# Substitutions in a minibinder against a Streptomyces serine/threonine protein kinase

Target kinase sequence, possibly a single domain: MALAVAGTLLAAAGAVYWFDVPDGDDGDAGAYRPGYARTKLTAPDSGYEFDLEAGQVVPADTAAWYLAREGRAFVPSEASDVHLPDGAEPTAAACERGIGTRPVTALPFSALGERRPFCVRSPDHRRIAVVRLLDAPADGSVTILVDQYRRG

Starting binder, 88 residues: QSEEEEIDQEIEEDYQRMLARMQQRIQQLEQQLQQAQQQGASDAEIQLLQLQIRLAKVKVERYKRRLVTQYPQRQRQYRRRRQRQRQQ

Backbone model:
Amino acid sequence: MALAVAGTLLAAAGAVYWFDVPDGDDGDAGAYRPGYARTKLTAPDSGYEFDLEAGQVVPADTAAWYLAREGRAFVPSEASDVHLPDGAEPTAAACERGIGTRPVTALPFSALGERRPFCVRSPDHRRIAVVRLLDAPADGSVTILVDQYRRG
Amino acid sequence: QSEEEEIDQEIEEDYQRMLARMQQRIQQLEQQLQQAQQQGASDAEIQLLQLQIRLAKVKVERYKRRLVTQYPQRQRQYRRRRQRQRQQ
């Protein structure tokens, strides 16, 4: 007898659940401001990593907030968080929300084609990097594009 | 205890807490893999979980290595943190 609109209720319940999740902001300013932008970085091999705070390529195991790699996958800092958003142009706020609700721990290069962005949050939660894989040819080099945002 | 011993103890405690969180994440992923295998998940889903577990373990080993290479920098960071807390 009460078969109507079950699908509609599930969609609404999903949306309500979504709003109950904190955005990872505990009453600070909450707004993100641009840091460095459109910064292209090339690591020549896995002996190098990307320093996401400075926007530079450095030797492996030297940066505090980094994106390193293992084979054909990225390995972020141990205390950083990662999210692979659905959209092509995530805002830093959308990154923060996705990190809180749908984090990932693996970023194979096969998931990052067509310059798909992914989000990396710093361990102190004050910065977000939006990263795109531009090129990973057979010679072992990797090129990324990074837009960094800082909490203000 | 001296201030340097207290700083080293704080670093060790934070380090052990982070290791425990990373190991807990690995355990969660291993449980997810077991459930996916029991439920007949696709080969692609199983391969992704296996990759996630492998990379989480690499992350643990990188974290251990970085503590050694970045220890003086970490001591300076903790010393500054204690100084701010004393001035409040």
């Amino acid at each position: 007898m009460a078969l109507a609109v079950a699908g509609t209720l599930l969609a609404a319940a999903g949306a309500v659940y979504w709003f109950d999740v904190p955005d990872g902001d505990d009453g600070d300013a909450g707004a993100y401001r641009p840091g460095y932008a459109r910064t292209k970085l090339t690591a020549p091999d896995s002996g190098y990593e990307f320093d996401l705070e400075a926007g530079q390529v450095v030797p492996a195991d030297t940066a505090a907030w980094y994106l390193a790699r293992e084979g054909r996958a990225f390995v972020p800092s141990e205390a950083s968080d990662v999210h692979l958003p659905d959209g092509a142009e995530p805002t830093a706020a959308a990154c923060e929300r996705g990190i809180g609700t749908r984090p990932v721990t693996a970023l194979p290069f096969s998931a990052l084609g067509e310059r798909r962005p992914f989000c990396v949050r710093s361990p102190d939660h004050r910065r977000i990097a939006v990263v795109r894989l531009l090129d990973a040819p057979a010679d072992g080099s990797v090129t990324i594009l990074v837009d960094q945002y800082r909490r203000g | 205890q001296s201030e340097e011993e207290e700083i080293d103890q704080e670093i060790e405690e934070d380090y052990q807490r982070m290791l425990a969180r990373m190991q807990q994440r690995i355990q969660q992923l291993e449980q997810q893999l077991q459930q996916a295998q029991q439920q007949g998940a696709s080969d692609a889903e199983i391969q992704l979980l296996q990759l996630q577990i492998r990379l989480a373990k690499v992350k643990v080993e990188r974290y251990k290595r970085r503590l050694v290479t970045q220890y003086p920098q970490r001591q300076r960071q903790y010393r500054r943190r204690r100084q701010r807390q004393r001035q409040q």

The site combined strands and loops of the target, with a small hydrophobic patch (A73, V75, A106, P108) and several acidic residues (E49, D61, E70, E78). The binder's helix 2 supplied most of the interface, setting leucines on the patch and arginines against the acids. Helix 1 rested on target E78, A79 and T105.

All structures and binding changes were computed predictions, not laboratory measurements. Each variant was compared with its parent, the best design up to that point. Substitutions were always in the binder.

## 1. Q52M+R54Y

In helix 2, Q52 lay against target A106, while R54 had no steady partner. The variant was a keeper, predicted to bind better, and became the parent. In a shifted pose, M52 met target P108, and Y54 packed against and hydrogen-bonded to target E70. Either gain may have offset the loss of binder R62's salt bridge to target D61.

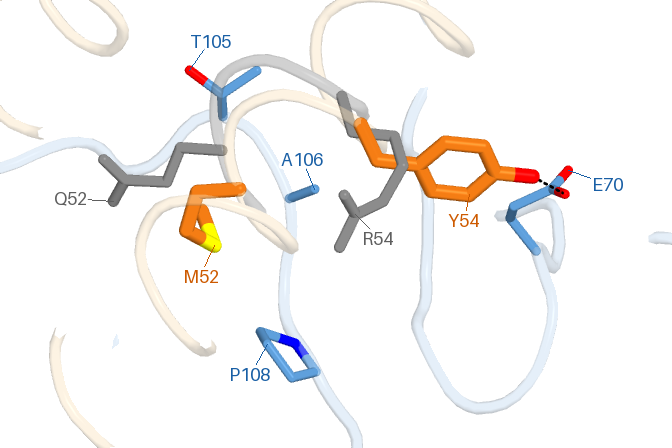
Q52M+R54Y, with old side chains gray, new ones orange, and target E70, T105, A106 and P108 blue. Only one of the repeated predictions is pictured each time, with dashes for its possible hydrogen bonds; some don't hold up in repeat predictions, and the text doesn't count them.

## 2. M22H+R66K

M22 in helix 1 only grazed target E78. R66 in helix 2 formed salt bridges with target E49 and D61 and hydrogen bonds with target Y66 and the A63 backbone. Relative to the parent, the pair greatly weakened the predicted association. No reliable pose emerged. Lysine keeps the charge but probably could not reproduce arginine's branched hydrogen bonding, although H22 may have contributed.

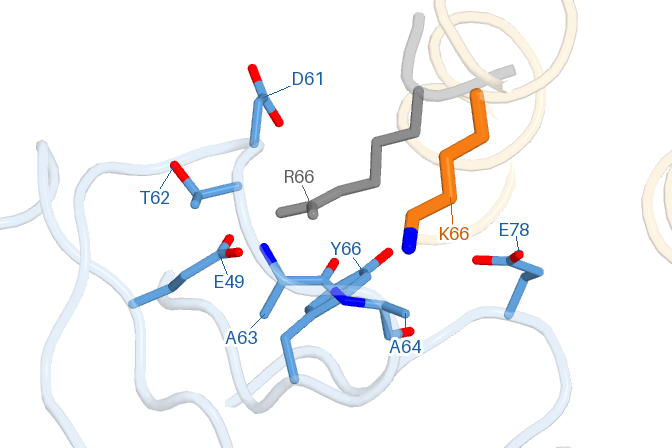
R66K laid onto the parent's pose, near target E49, D61, A63 and Y66.

## 3. V58Y+Q70H

Along helix 2, V58 touched target E70, and Q70 hydrogen-bonded to the backbone of target D61, T62 and A63. Modeling suggested that the binder lost much of its affinity. It could not be placed with confidence. Tyrosine may have crowded the valine's space, or histidine may have fitted the loop poorly.

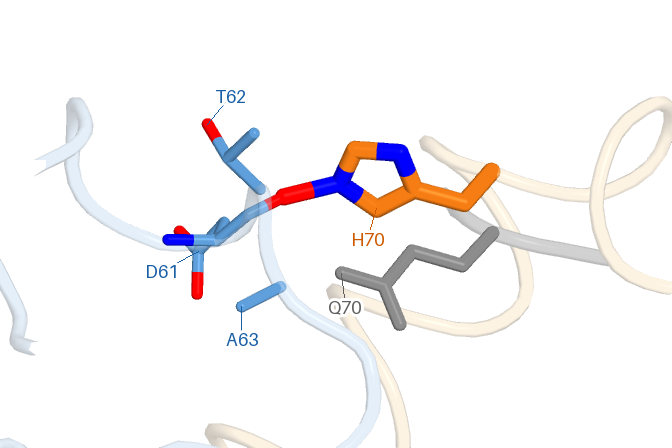
Q70H beside target D61, T62 and A63.

## 4. M18F+L49M

M18 in helix 1 rested on target E78 and A79; L49 in helix 2 made no consistent contact. Against the parent, this variant likely won on predicted binding, and both substitutions were carried forward. The pose moved, placing F18 on target E78 and M49 on target Y17, while binder Q32 and L48 reached target V16 and L9, respectively. The added nonpolar contact plausibly helped.

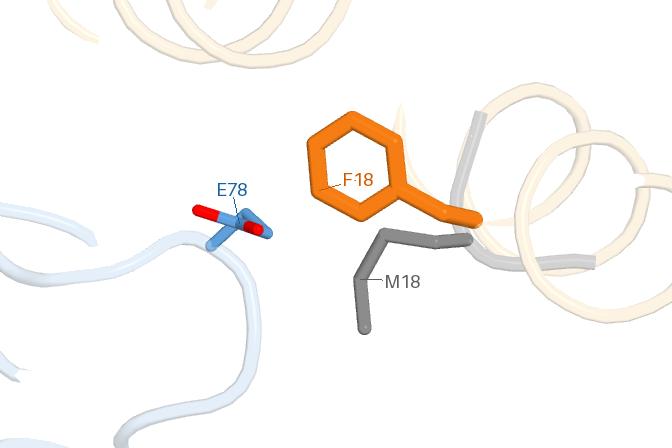
M18F beside target E78, with the old binder laid onto the new pose.

## 5. M49W+K59H

M49 touched target Y17. K59, midway along helix 2, lay across target V75 and E78 and hydrogen-bonded to the target T105 backbone. The resulting binder was a weaker predicted hit than the parent. W49 found no steady partner, and H59 touched target V75, P76 and A79 without the hydrogen bond. Either lost interaction could explain the decline.

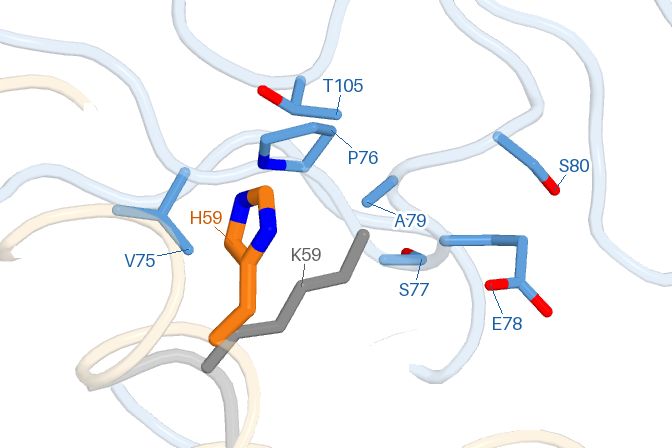
K59H among target V75, P76, E78, A79 and T105.

## 6. L29F+L48K

L29 in helix 1 contacted target Y17, and L48 in helix 2 contacted target L9 and W18. Once both were replaced, the binder was expected to grip far more loosely than the parent. There was no dependable pose to inspect. Burying a charge among hydrophobic residues may have been costly, as may the bulk of F29.

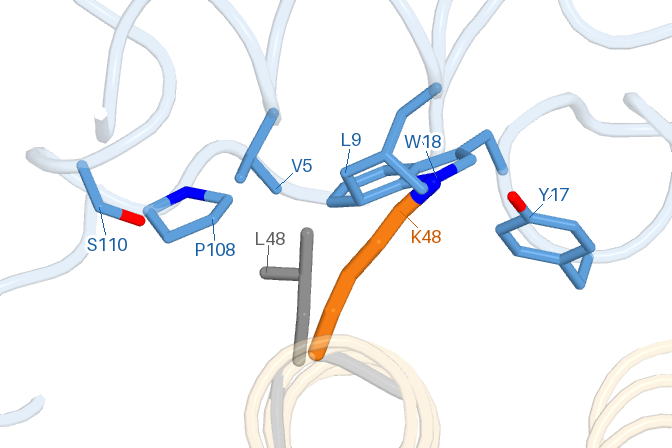
L48K laid onto the parent's pose, near target L9, Y17 and W18.

## 7. L48Y+Q70N

L48 sat against target L9 and W18, while Q70 bonded to the backbone of target D61 and T62. The variant brought no predicted gain or loss, so the parent stayed. In a shifted pose, Y48 met target P108, and the shorter N70 kept only the bond to target D61. New packing may have balanced the lost contacts.

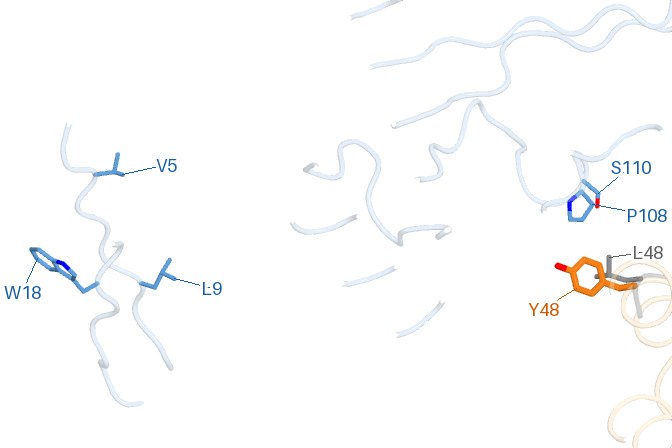
L48Y with target L9, W18 and P108.

## 8. R25M+Y63E

R25 in helix 1 touched target D20 and hydrogen-bonded to target T105; Y63 in helix 2 brushed target E78. Relative to the parent, these substitutions sharply weakened the modeled association. The binder's placement became uncertain. Methionine lacks arginine's hydrogen-bond donors, and E63 may have been repelled by target E78.

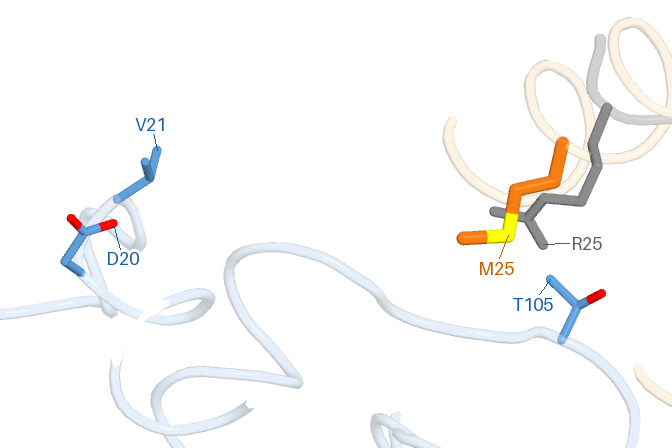
R25M near target D20, V21 and T105.

## 9. R25K+A56Y

R25 contacted target D20 and T105, and A56 in helix 2 just reached the same threonine. Modeling suggested that the binder lost affinity. Yet K25 formed a salt bridge with target D20, and Y56 hydrogen-bonded to target T105. Although binder Q32 left target V16, the contacts did not clearly explain the loss.

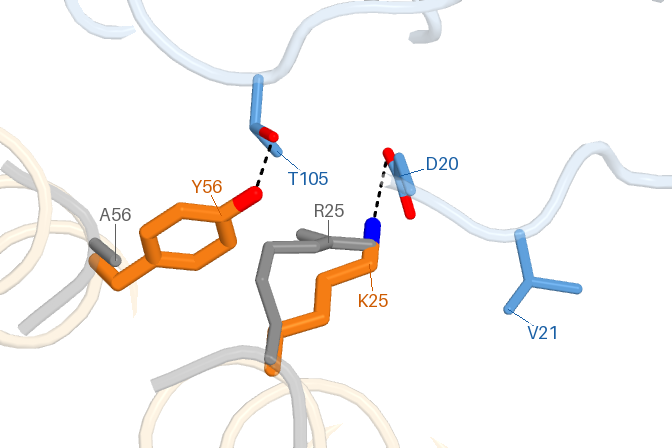
R25K+A56Y with target D20, V21 and T105.

## 10. L48F+R66D

L48 leaned on target L9 and W18, and R66 paired with target E49 and D61. Against the parent, the variant likely lost heavily on predicted binding. No trustworthy pose resulted. Since a ring at position 48 had been tolerated in variant 7, the likelier cause was D66, a negative charge facing two acids.

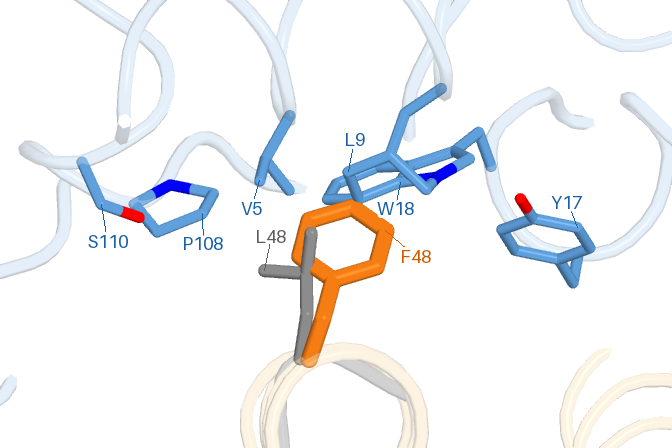
L48F laid onto the parent's pose, near target L9, W18 and P108.

## 11. M52Q+K59F

M52 touched target W18 and P108, while K59 engaged target V75, E78 and T105. This binder was a much weaker predicted hit than the parent. The pose shifted, Q52 lost steady contact, and F59 lay against target P76, S77, E78 and T105 without a hydrogen bond. Both positions may have lost useful chemistry: nonpolar packing at 52 and an amine at 59.

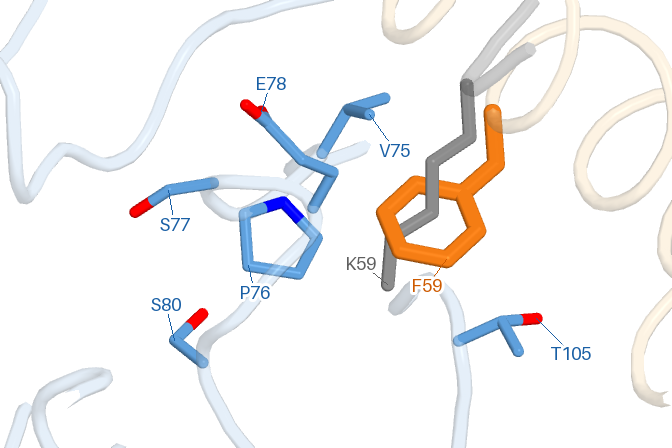
K59F among target V75, P76, S77, E78 and T105.

## 12. R21Q

R21 in helix 1 formed a salt bridge with target D23. Once R21Q was made, the binder was expected to grip more tightly, and it became the parent. Q21 settled on target A79, as did binder F18. This lone substitution suggested that seating helix 1 against that loop was worth more than the salt bridge.

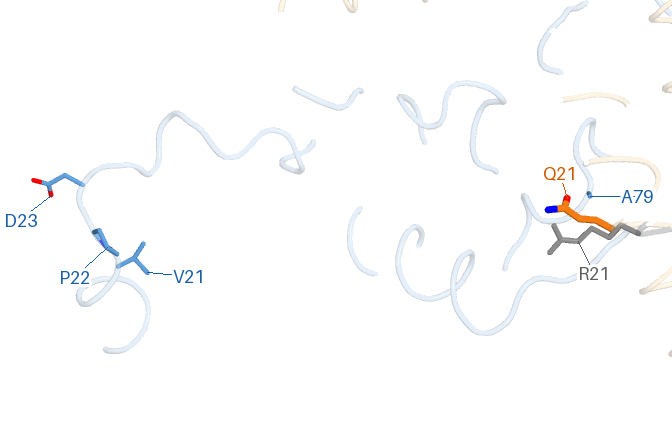
R21Q with target V21, P22, D23 and A79.

## 13. K59A+R62K

K59 now formed a salt bridge with target D81 and bonded to the backbone of target E78 and T105. One turn along, R62 paired with target E70 and bonded to the target R69 backbone. The variant was dropped, predicted to bind far worse. In the altered pose, A59 scarcely reached the target, and K62 only packed against target A68 and V75. Losing the polar interactions at both positions was the probable cause.

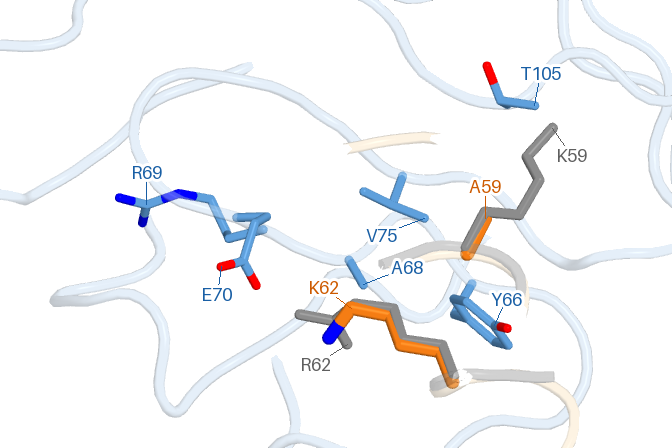
K59A+R62K near target A68, R69, E70, V75 and T105, with the old binder laid onto the new pose.

## 14. M52H+Y63R

M52 rested on target P108, and Y63 lightly touched target S77 and E78. Relative to the parent, the pair greatly weakened the computed association. H52 still met target P108 and R63 gained a salt bridge with target E78, but binder Q21 left target A79. The contacts explained so large a loss poorly, though polar histidine may have suited the proline less well.

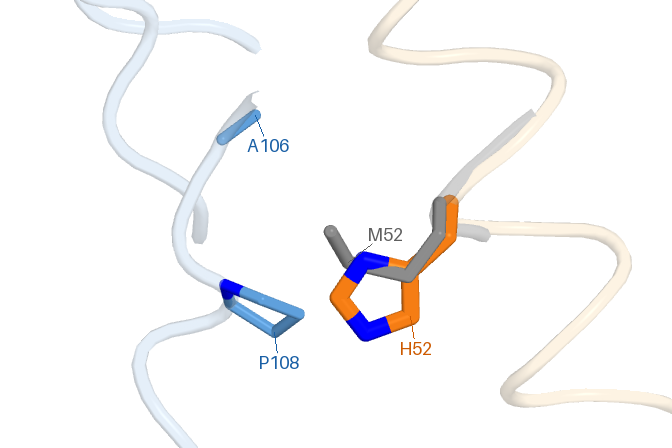
M52H beside target A106 and P108, with the old binder laid onto the new pose.

## 15. F18E+K59H

F18 covered target E78 and A79, while K59 bonded to target E78, D81 and T105. Modeling suggested a large loss of affinity. No convincing pose was found. E18 may have repelled target E78, and the shorter, mostly neutral histidine probably could not replace lysine's charged tip.

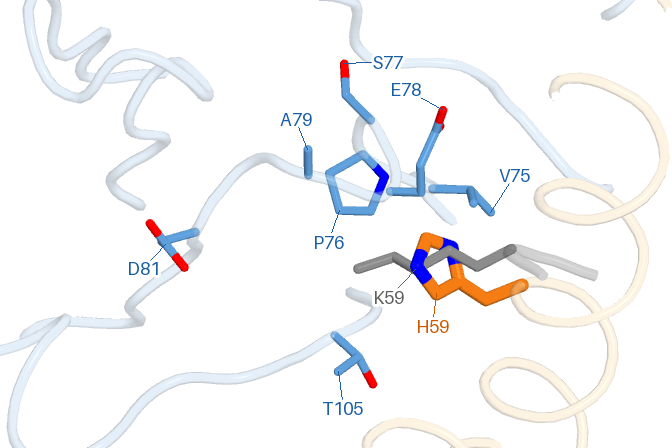
K59H among target V75, E78, D81 and T105.

## 16. F18M+L55I

F18 lay on target E78 and A79, and L55 in helix 2 nestled among target E70, A73, A106 and P108. Against the parent, the variant likely lost by a wide margin on predicted binding. The pose moved, leaving M18 on target E78 and I55 on target A73 and V75, while helix 1 lost target A79. Isoleucine's branch near the backbone, or the missing ring, may have unseated the binder.

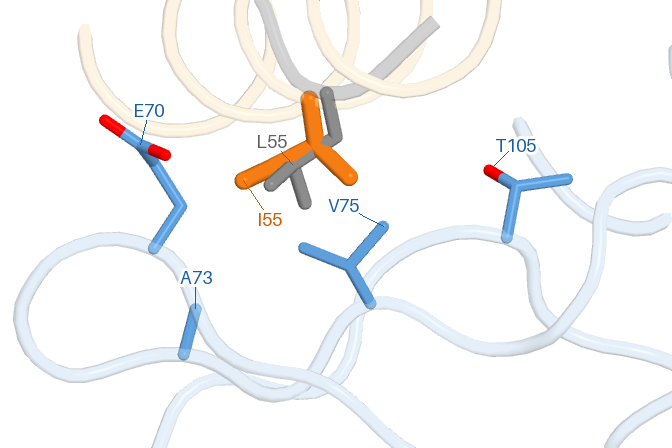
L55I near target E70, A73, V75 and T105, with the old binder laid onto the new pose.

## 17. A56Q

A56 made only glancing contact with target T105. The binder with A56Q was a far weaker predicted hit than the parent. Q56 merely skimmed target T105 and A106, but the pose shifted and binder F18, Q21 and M22 all left target A79. Together with variant 9, this suggested that a small residue here allowed a close fit.

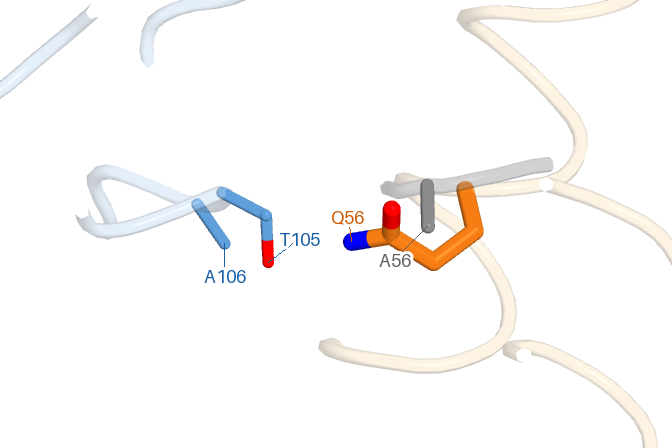
A56Q beside target T105 and A106.

## The final design and what the target favored

The best design was variant 12, carrying M18F+R21Q+L49M+Q52M+R54Y. It had a confidently modeled interface and was predicted to bind far better than the start.

Final sequence: QSEEEEIDQEIEEDYQRFLAQMQQRIQQLEQQLQQAQQQGASDAEIQLMQLMIYLAKVKVERYKRRLVTQYPQRQRQYRRRRQRQRQQ

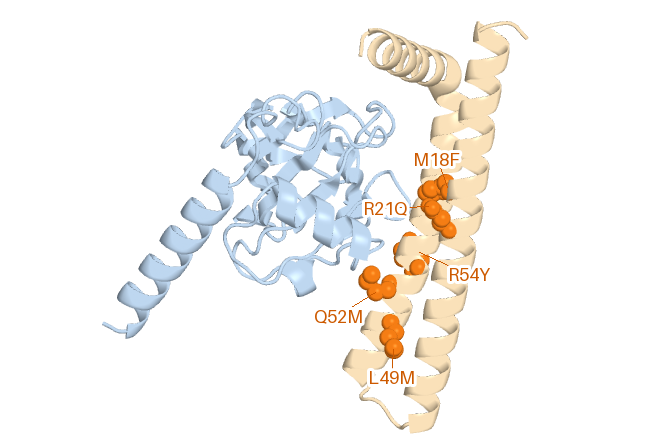
The final complex, with the target pale blue, the binder pale orange and side chains that differ from the start as orange spheres.

The predictions favored long, basic side chains along helix 2: K59 for target D81 and nearby backbone, R62 for target E70, and R66 for target E49 and D61. Beside them, they favored nonpolar M52 and L55 around target P108, with Y54 available to bond to target E70. On helix 1, aromatic F18 and neutral Q21 suited the loop around target A79.

The predictions disfavored enlarging binder A56, placing acids opposite the target's acids, and even conservative swaps such as R66K, R62K and L55I. Only R21Q and A56Q were tested alone, so the other preferences remained inferences from paired substitutions.